Student: The target is the retrotransposon gag domain-containing protein from Buddleja alternifolia.

Target sequence: MQNFEFHFASKRKYAKSITHLFGIRQKDDENLRSFVDHFNDEALDVQGLTNEIKINLMINVLKMGPFANALIRGRPFDMEKLMVVAQKYIYVEEINELKREGRRVQKQLKDKAPETNQS

Starting binder: SLEELEESLEEAIAEAERRFRAFIEATAGLVSEDVYDNYQQNRRLISLLQQELREVREEIAEAEAQ

Predicted complex (target, then binder):
């Protein structure tokens, strides 16, 4: 039913914090920029991680969603390419959040008498 | 050390396996391309860690033979 393909490219060194990285799982209410920045910062302390392991570990601790699916399907070969994809999804997420915030503010203003709504 | 890396990989594999079981339980009865892709991704991560562990164990064995 399933065809599994192994890929490894290893530049191993003595890593102490692989299990620590599992603890950086993206929470349901955590935005993508916060998660990616945090994961990458913590991954710097884990020496010898191959790009392939780091990428697959990040996918594992992401919540399911458009970014995780894009990484699974595109499977970037290195962290630089991963970050290009990440910045696109971070940007879209932030724009959508700003749009949602704007709609909430406008609804609140419409429900109340606006103070300075007209020129 | 190689022995510290070996232990770290063993712990990472155990954690990855625990998370995979939780994923399977959380998605039991769901059939979608996203669930299937994530299932395969979990298996891929475990396979990568296992291969790295095998390589580390070979290096330890080589060092002990010297």
């Amino acid at each position: 039913m399933q065809n599994f393909e192994f890929h490894f490219a290893s530049k191993r060194k003595y890593a102490k914090s692989i299990t620590h990285l599992f603890g950086i799982r993206q929470k349901d209410d955590e935005n993508l920029r916060s998660f990616v920045d945090h994961f990458n910062d913590e991954a710097l302390d884990v020496q010898g991680l191959t790009n392939e392991i780091k990428i697959n570990l990040m996918i594992n601790v992401l919540k399911m969603g458009p970014f995780a699916n894009a990484l699974i399907r595109g499977r970037p070969f290195d962290m630089e390419k991963l970050m290009v994809v990440a910045q696109k999804y971070i940007y879209v997420e932030e724009i959508n959040e700003l749009k949602r915030e704007g709609r909430r503010v406008q609804k609140q203003l419409k429900d109340k008498a606006p103070e300075t709504n007209q020129s | 050390s190689l022995e510290e890396l070996e232990e770290s990989l063993e712990e990472a594999i155990a954690e990855a396996e625990r998370r995979f079981r939780a994923f399977i339980e959380a998605t039991a009865g769901l059939v979608s391309e996203d669930v299937y892709d994530n299932y395969q991704q979990n298996r891929r991560l475990i396979s990568l860690l296992q291969q790295e562990l095998r390589e580390v164990r070979e290096e330890i064995a080589e060092a002990e033979a010297q």

Tutor: All structures and binding outcomes here are computer predictions rather than measurements.

Student: How does the binder swap p.Val56Tyr fare?

Tutor: It underperforms the starting design in silico by a wide margin. Val56, on the binder's second helix, has no stable target contact, yet with tyrosine there the binder cannot be placed reliably. The contacts do not explain why.

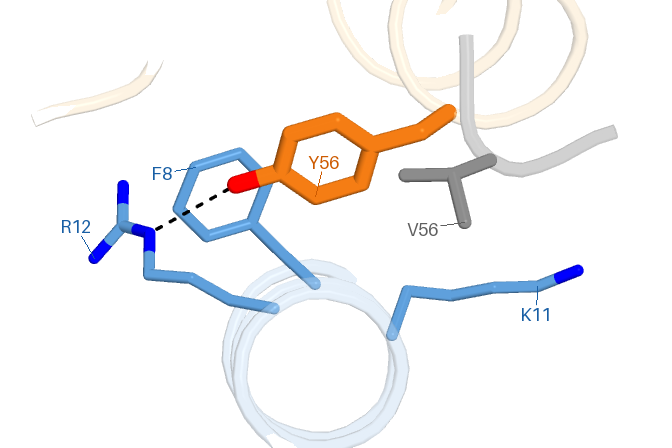
The p.Val56Tyr swap, with the old side chain gray, the new one orange, and target Phe8, Lys11 and Arg12 blue. Each close-up shows one of several predicted models, with close polar atoms joined by dashes; the text counts only contacts that most of the models share.

Student: What about p.Arg19Trp, on the first helix?

Tutor: This variant falls far short of the start. Arg19 rests against target Phe22 and hydrogen-bonds to its backbone, whereas tryptophan yields no dependable binding arrangement. A bulky ring probably cannot reproduce arginine's flexible reach and polar tip.

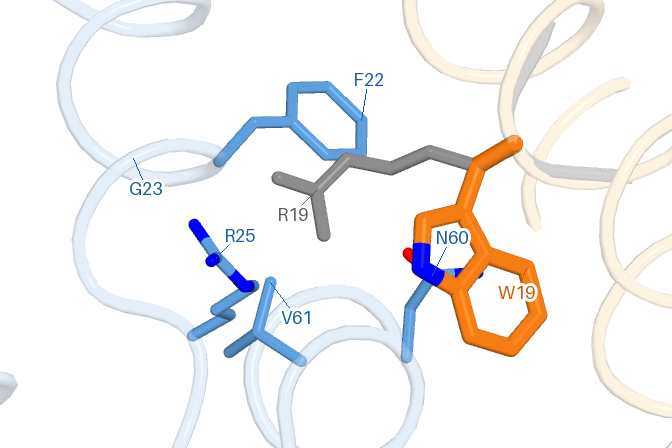
The p.Arg19Trp swap overlaid on the earlier pose, with target Phe22, Arg25 and Asn60.

Student: And p.Gln51Met/p.Val56Asp?

Tutor: The pair underperforms heavily. Neither original residue holds the target steadily, and the variant's placement is uncertain. Aspartate may destabilize the second helix, but the two effects cannot be separated.

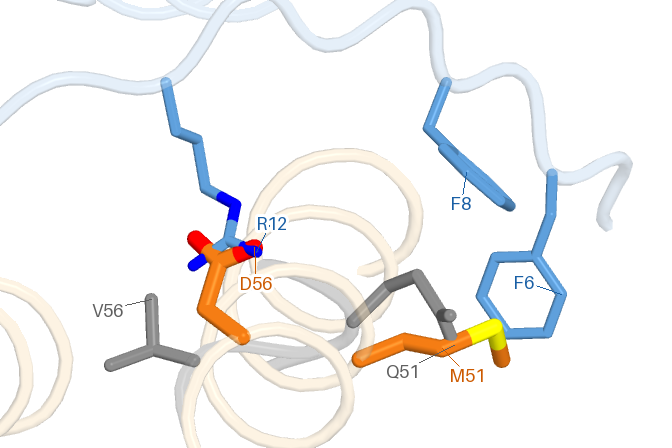
The p.Gln51Met/p.Val56Asp swaps on the earlier pose, with target Phe6, Phe8 and Arg12.

Student: What does p.Glu59Gly do?

Tutor: It underperforms the start. Glu59 has no lasting target contact to lose, but the modelled complex becomes unreliable. Glycine's flexibility might loosen the second helix.

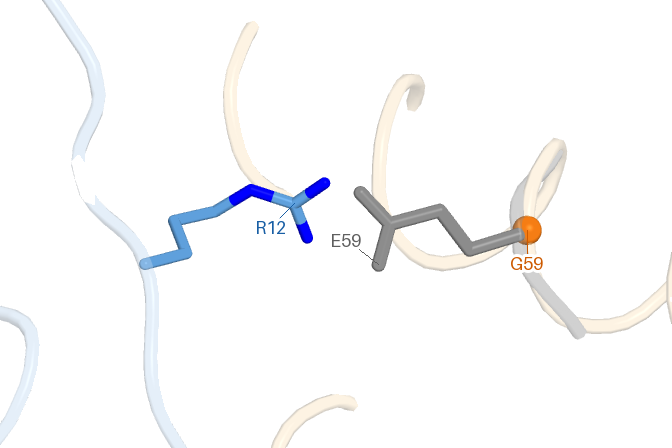
The p.Glu59Gly swap on the earlier pose, with target Arg12.

Student: How about p.Arg43Gln/p.Glu55Thr?

Tutor: In silico, this variant does worse. It removes two charges from the second helix, neither in steady contact with the target, and finds no clear docking position. The contacts leave this loss unexplained.

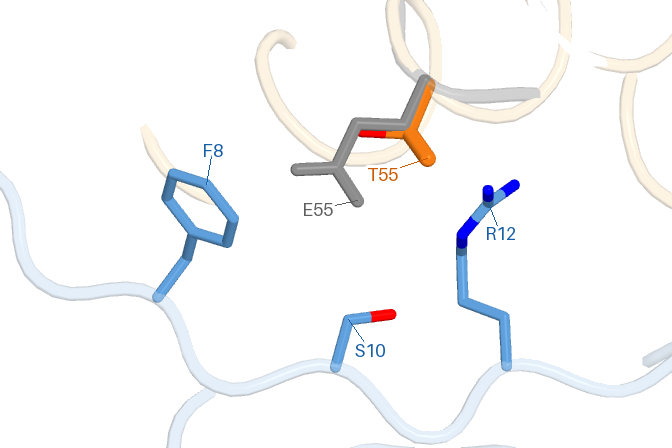
The p.Glu55Thr swap on the earlier pose, with target Phe8, Ser10 and Arg12.

Student: What happens with p.Gln41Ser?

Tutor: The starting design outperforms it. Binder Gln41 hydrogen-bonds to target Asn56 and lies against Ile59 and Ile72. Serine is probably too short to span that patch, and no trustworthy complex emerges.

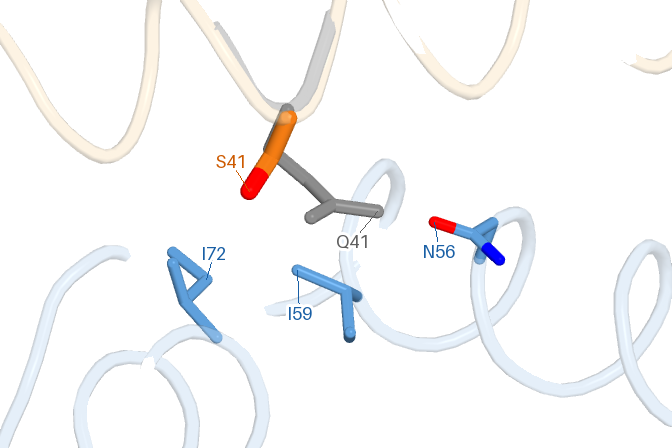
The p.Gln41Ser swap on the earlier pose, with target Asn56, Ile59 and Ile72.

Student: And p.Asn42Ser/p.Arg44Tyr?

Tutor: Together they underperform. Binder Asn42 hydrogen-bonds to target Asn60, while binder Arg44 forms a salt bridge with target Glu52 and touches Asn56. The variant's placement is too uncertain to show what replaces those contacts, and either swap could be responsible.

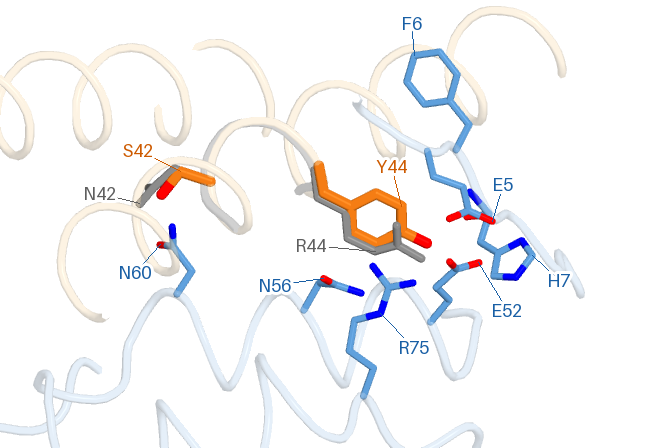
The p.Asn42Ser/p.Arg44Tyr swaps on the earlier pose, with target Glu52, Asn56, Asn60 and Arg75.

Student: What comes of p.Glu15Lys/p.Glu52Asp?

Tutor: It underperforms sharply. The binder's Glu15 leans on target Phe22, and its Glu52 on target Ile53. One swap reverses a charge and the other shortens an acidic side chain. Either might disturb that packing, but there is no reliable complex to check.

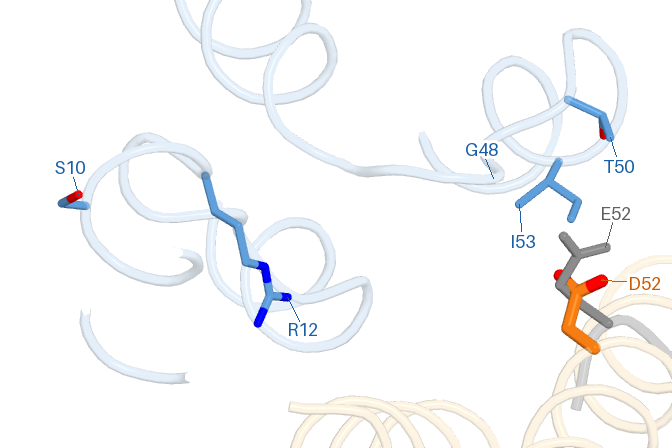
The binder's p.Glu52Asp swap, with target Gly48, Thr50 and Ile53.

Student: How does p.Asp37Tyr/p.Gln40Leu compare?

Tutor: It underperforms the start in silico. Binder Asp37 touches target Ile72 and forms a salt bridge with Arg73, while binder Gln40 has no regular partner. The variant docks ambiguously. Tyrosine cannot keep the salt bridge, a plausible cost, though leucine may contribute.

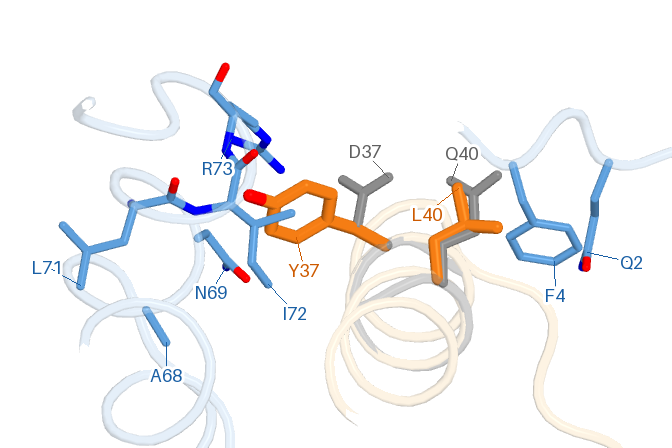
The p.Asp37Tyr/p.Gln40Leu swaps on the earlier pose, with target Asn69, Ile72 and Arg73.

Student: What about p.Leu48Tyr?

Tutor: The start outperforms it by a long way. Binder Leu48 fits against target Glu52 and Asn56, and tyrosine leaves no convincing fit. Its larger ring may crowd this part of the interface.

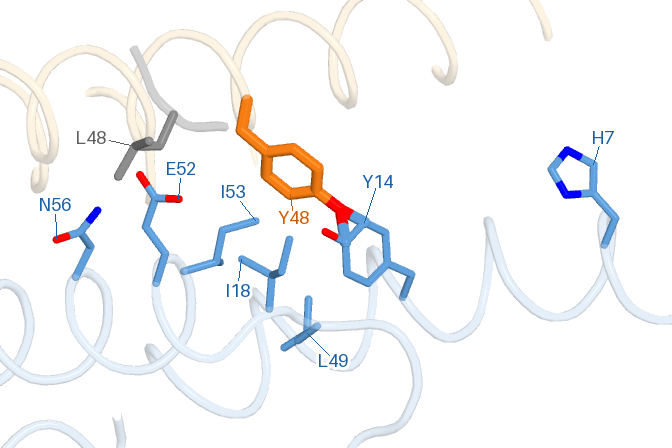
The p.Leu48Tyr swap, with target Glu52, Ile53 and Asn56.

Student: And p.Glu52Arg?

Tutor: It greatly outperforms the start in silico and becomes the working design. Both glutamate and arginine lie against target Ile53, so that contact alone does not explain the gain. Arginine keeps a long side chain while reversing the charge, which may suit a patch that includes the target's own Glu52.

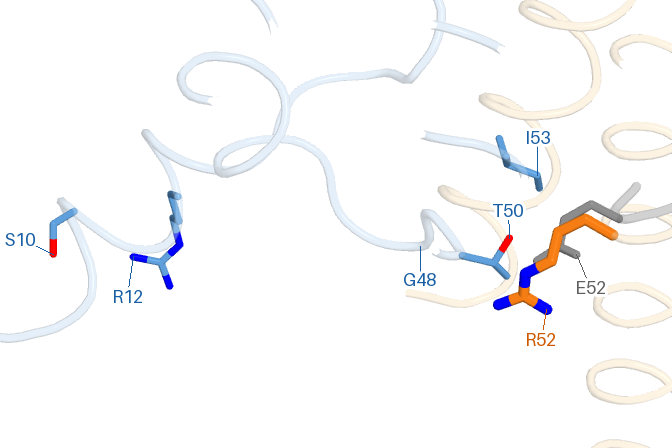
The binder's p.Glu52Arg swap, with target Gly48, Thr50 and Ile53.

Student: What does adding p.Tyr39Arg/p.Arg43Lys do?

Tutor: This variant outperforms the working design, so both swaps carry forward. Neither second-helix position contacts the target consistently, before or after. The benefit may be indirect, perhaps through added positive charge, and cannot be assigned to either swap.

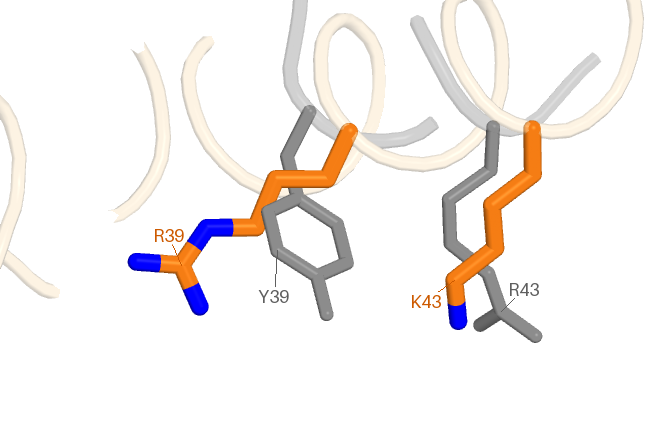
The p.Tyr39Arg/p.Arg43Lys swaps, with no target residue near enough to draw.

Student: How about p.Glu11Arg/p.Arg19Tyr?

Tutor: It underperforms the working design and is dropped. Binder position 11 only grazes target Thr19 with either residue. Binder Arg19 now touches target Phe22 and hydrogen-bonds to the backbone and side chain of Asn60, whereas tyrosine rests against target Arg25 instead. Losing those bonds is the likelier cause, consistent with tryptophan's poor showing here.

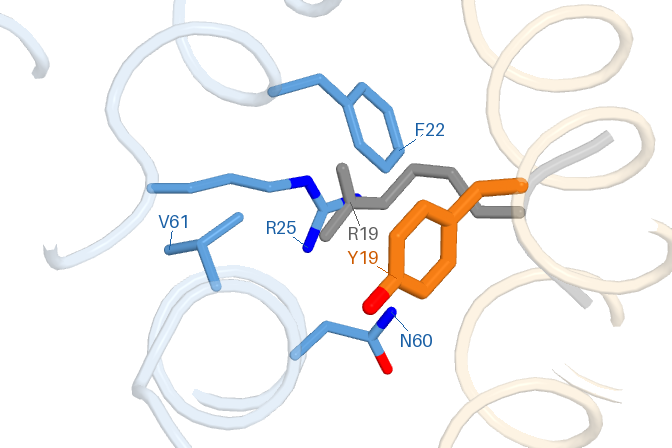
The p.Arg19Tyr swap, with target Phe22, Arg25 and Asn60.

Student: What happens with p.Asn38Tyr?

Tutor: It comes out about level in silico and is not kept. Binder Asn38 sits against target Met64, while tyrosine meets target Ile72. One hydrophobic partner seems to be traded for another, with little net benefit.

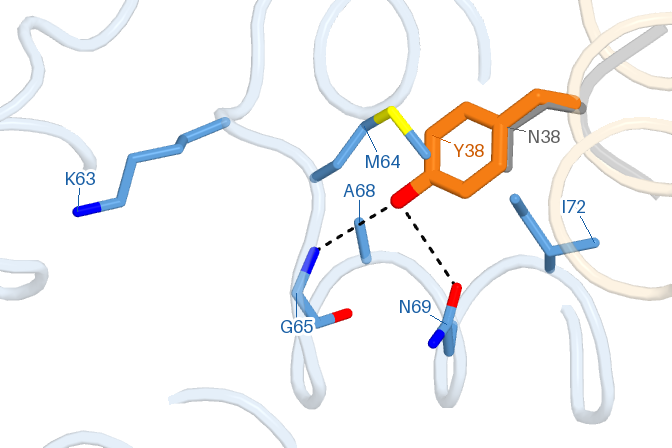
The p.Asn38Tyr swap, with target Met64, Asn69 and Ile72.

Student: And p.Asn38His/p.Arg44Tyr?

Tutor: The pair outperforms the working design, and both are kept. Binder His38 retains target Met64, adds Ile72 and hydrogen-bonds to Asn69. Binder Tyr44 stays against target Asn56 and replaces the salt bridge to target Glu52 with a hydrogen bond and packing. Both rings combine surface contact with polar bonding, which may explain the gain. Neither earns the credit alone, and the same tyrosine underperforms alongside p.Asn42Ser in the starting design.

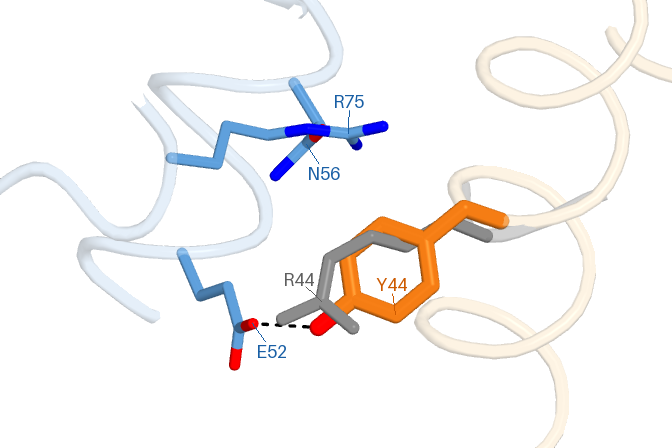
The p.Arg44Tyr swap, with target Glu52, Asn56 and Arg75.

Student: What does p.Glu33Gln change?

Tutor: It roughly ties with the working design, which keeps Glu33. That glutamate only brushes target Arg73, and glutamine has no persistent contact, so little appears to be at stake.

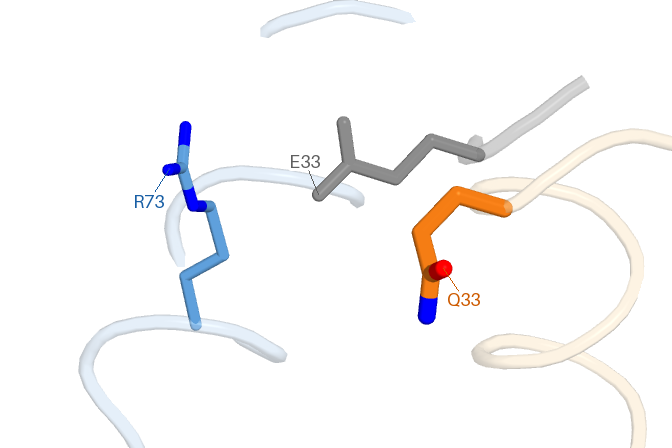
The p.Glu33Gln swap, with target Arg73.

Student: How does p.His38Asp/p.Tyr44Arg fare?

Tutor: It underperforms severely in silico, so neither swap stays. Binder Asp38 scarcely reaches target Met64 and Ile72 and lacks the bond to Asn69. Binder Arg44 still touches target Asn56, but does not regain its salt bridge to Glu52 and sits near the target's Arg75, which may repel it.

Contacts shift elsewhere too. Binder Arg19 exchanges its bond to the backbone of target Asn60 for one to that of Phe22, binder Gln41 loses its bond to target Asn60, and binder Phe23 leaves target Met64. New contacts from binder Glu33 to target Arg73 and binder Asp37 to target Ile72 apparently do not compensate.

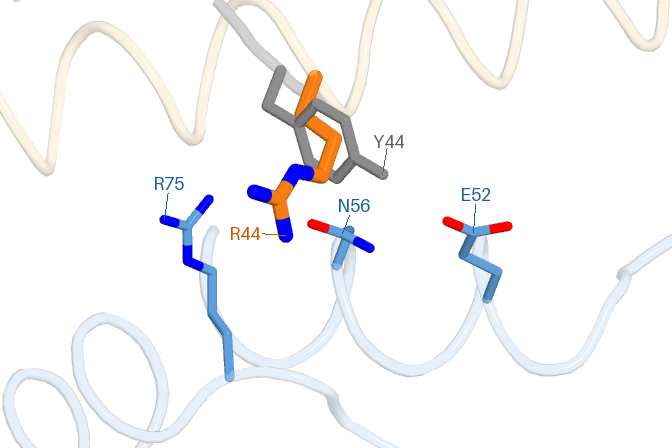
The p.Tyr44Arg swap, with target Glu52, Asn56 and Arg75.

Student: Which design is best overall?

Tutor: The one carrying p.Asn38His/p.Tyr39Arg/p.Arg43Lys/p.Arg44Tyr/p.Glu52Arg. It far outperforms the start in silico, and its interface is predicted with confidence.

Final binder: SLEELEESLEEAIAEAERRFRAFIEATAGLVSEDVYDHRQQNKYLISLLQQRLREVREEIAEAEAQ

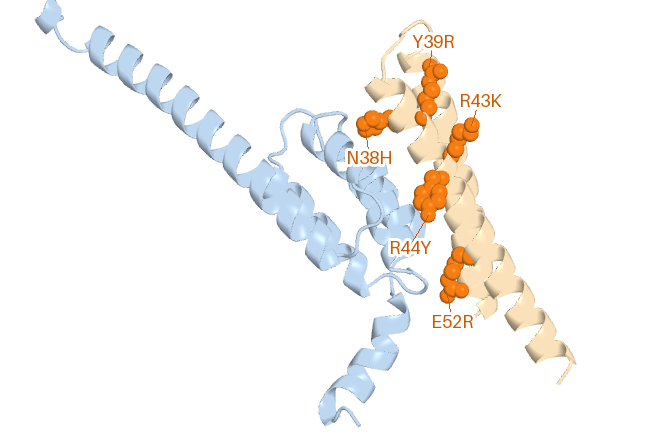
The whole final complex, with the target pale blue, the binder pale orange and side chains that differ from the start as orange spheres.

Student: So what does this target want from a binder?

Tutor: The predictions favor hydrophobic packing bordered by polar bonds. On the first helix, binder Leu9, Ala12 and Ala16 cover target Ile18 and Phe22, while the long Arg19 reaches target Asn60. On the second, binder Leu45, Leu48 and Leu49 cover the surface around target Ile53, Asn56 and Leu57. The binder's amides Gln41 and Asn42 bond to the target's Asn56 and Asn60 patch, and its acidic Asp34 and Asp37 pair with target Arg73. Several of these positions are never varied, so their roles rest on the modelled structure alone.

The clearest single gain comes from arginine at binder position 52, which in the final model lies against target Ile53 and bonds to the backbone of Gly48. The polar rings of binder His38 and Tyr44 are favored as a pair, as are its Arg39 and Lys43.

In the binder, the predictions argue against aromatic rings at 19, tyrosine at 48, serine at 41, and aspartate at 38 combined with arginine at 44. They also disfavor tyrosine at 56 and glycine at 59, so even a position with no steady target contact is not necessarily free to change.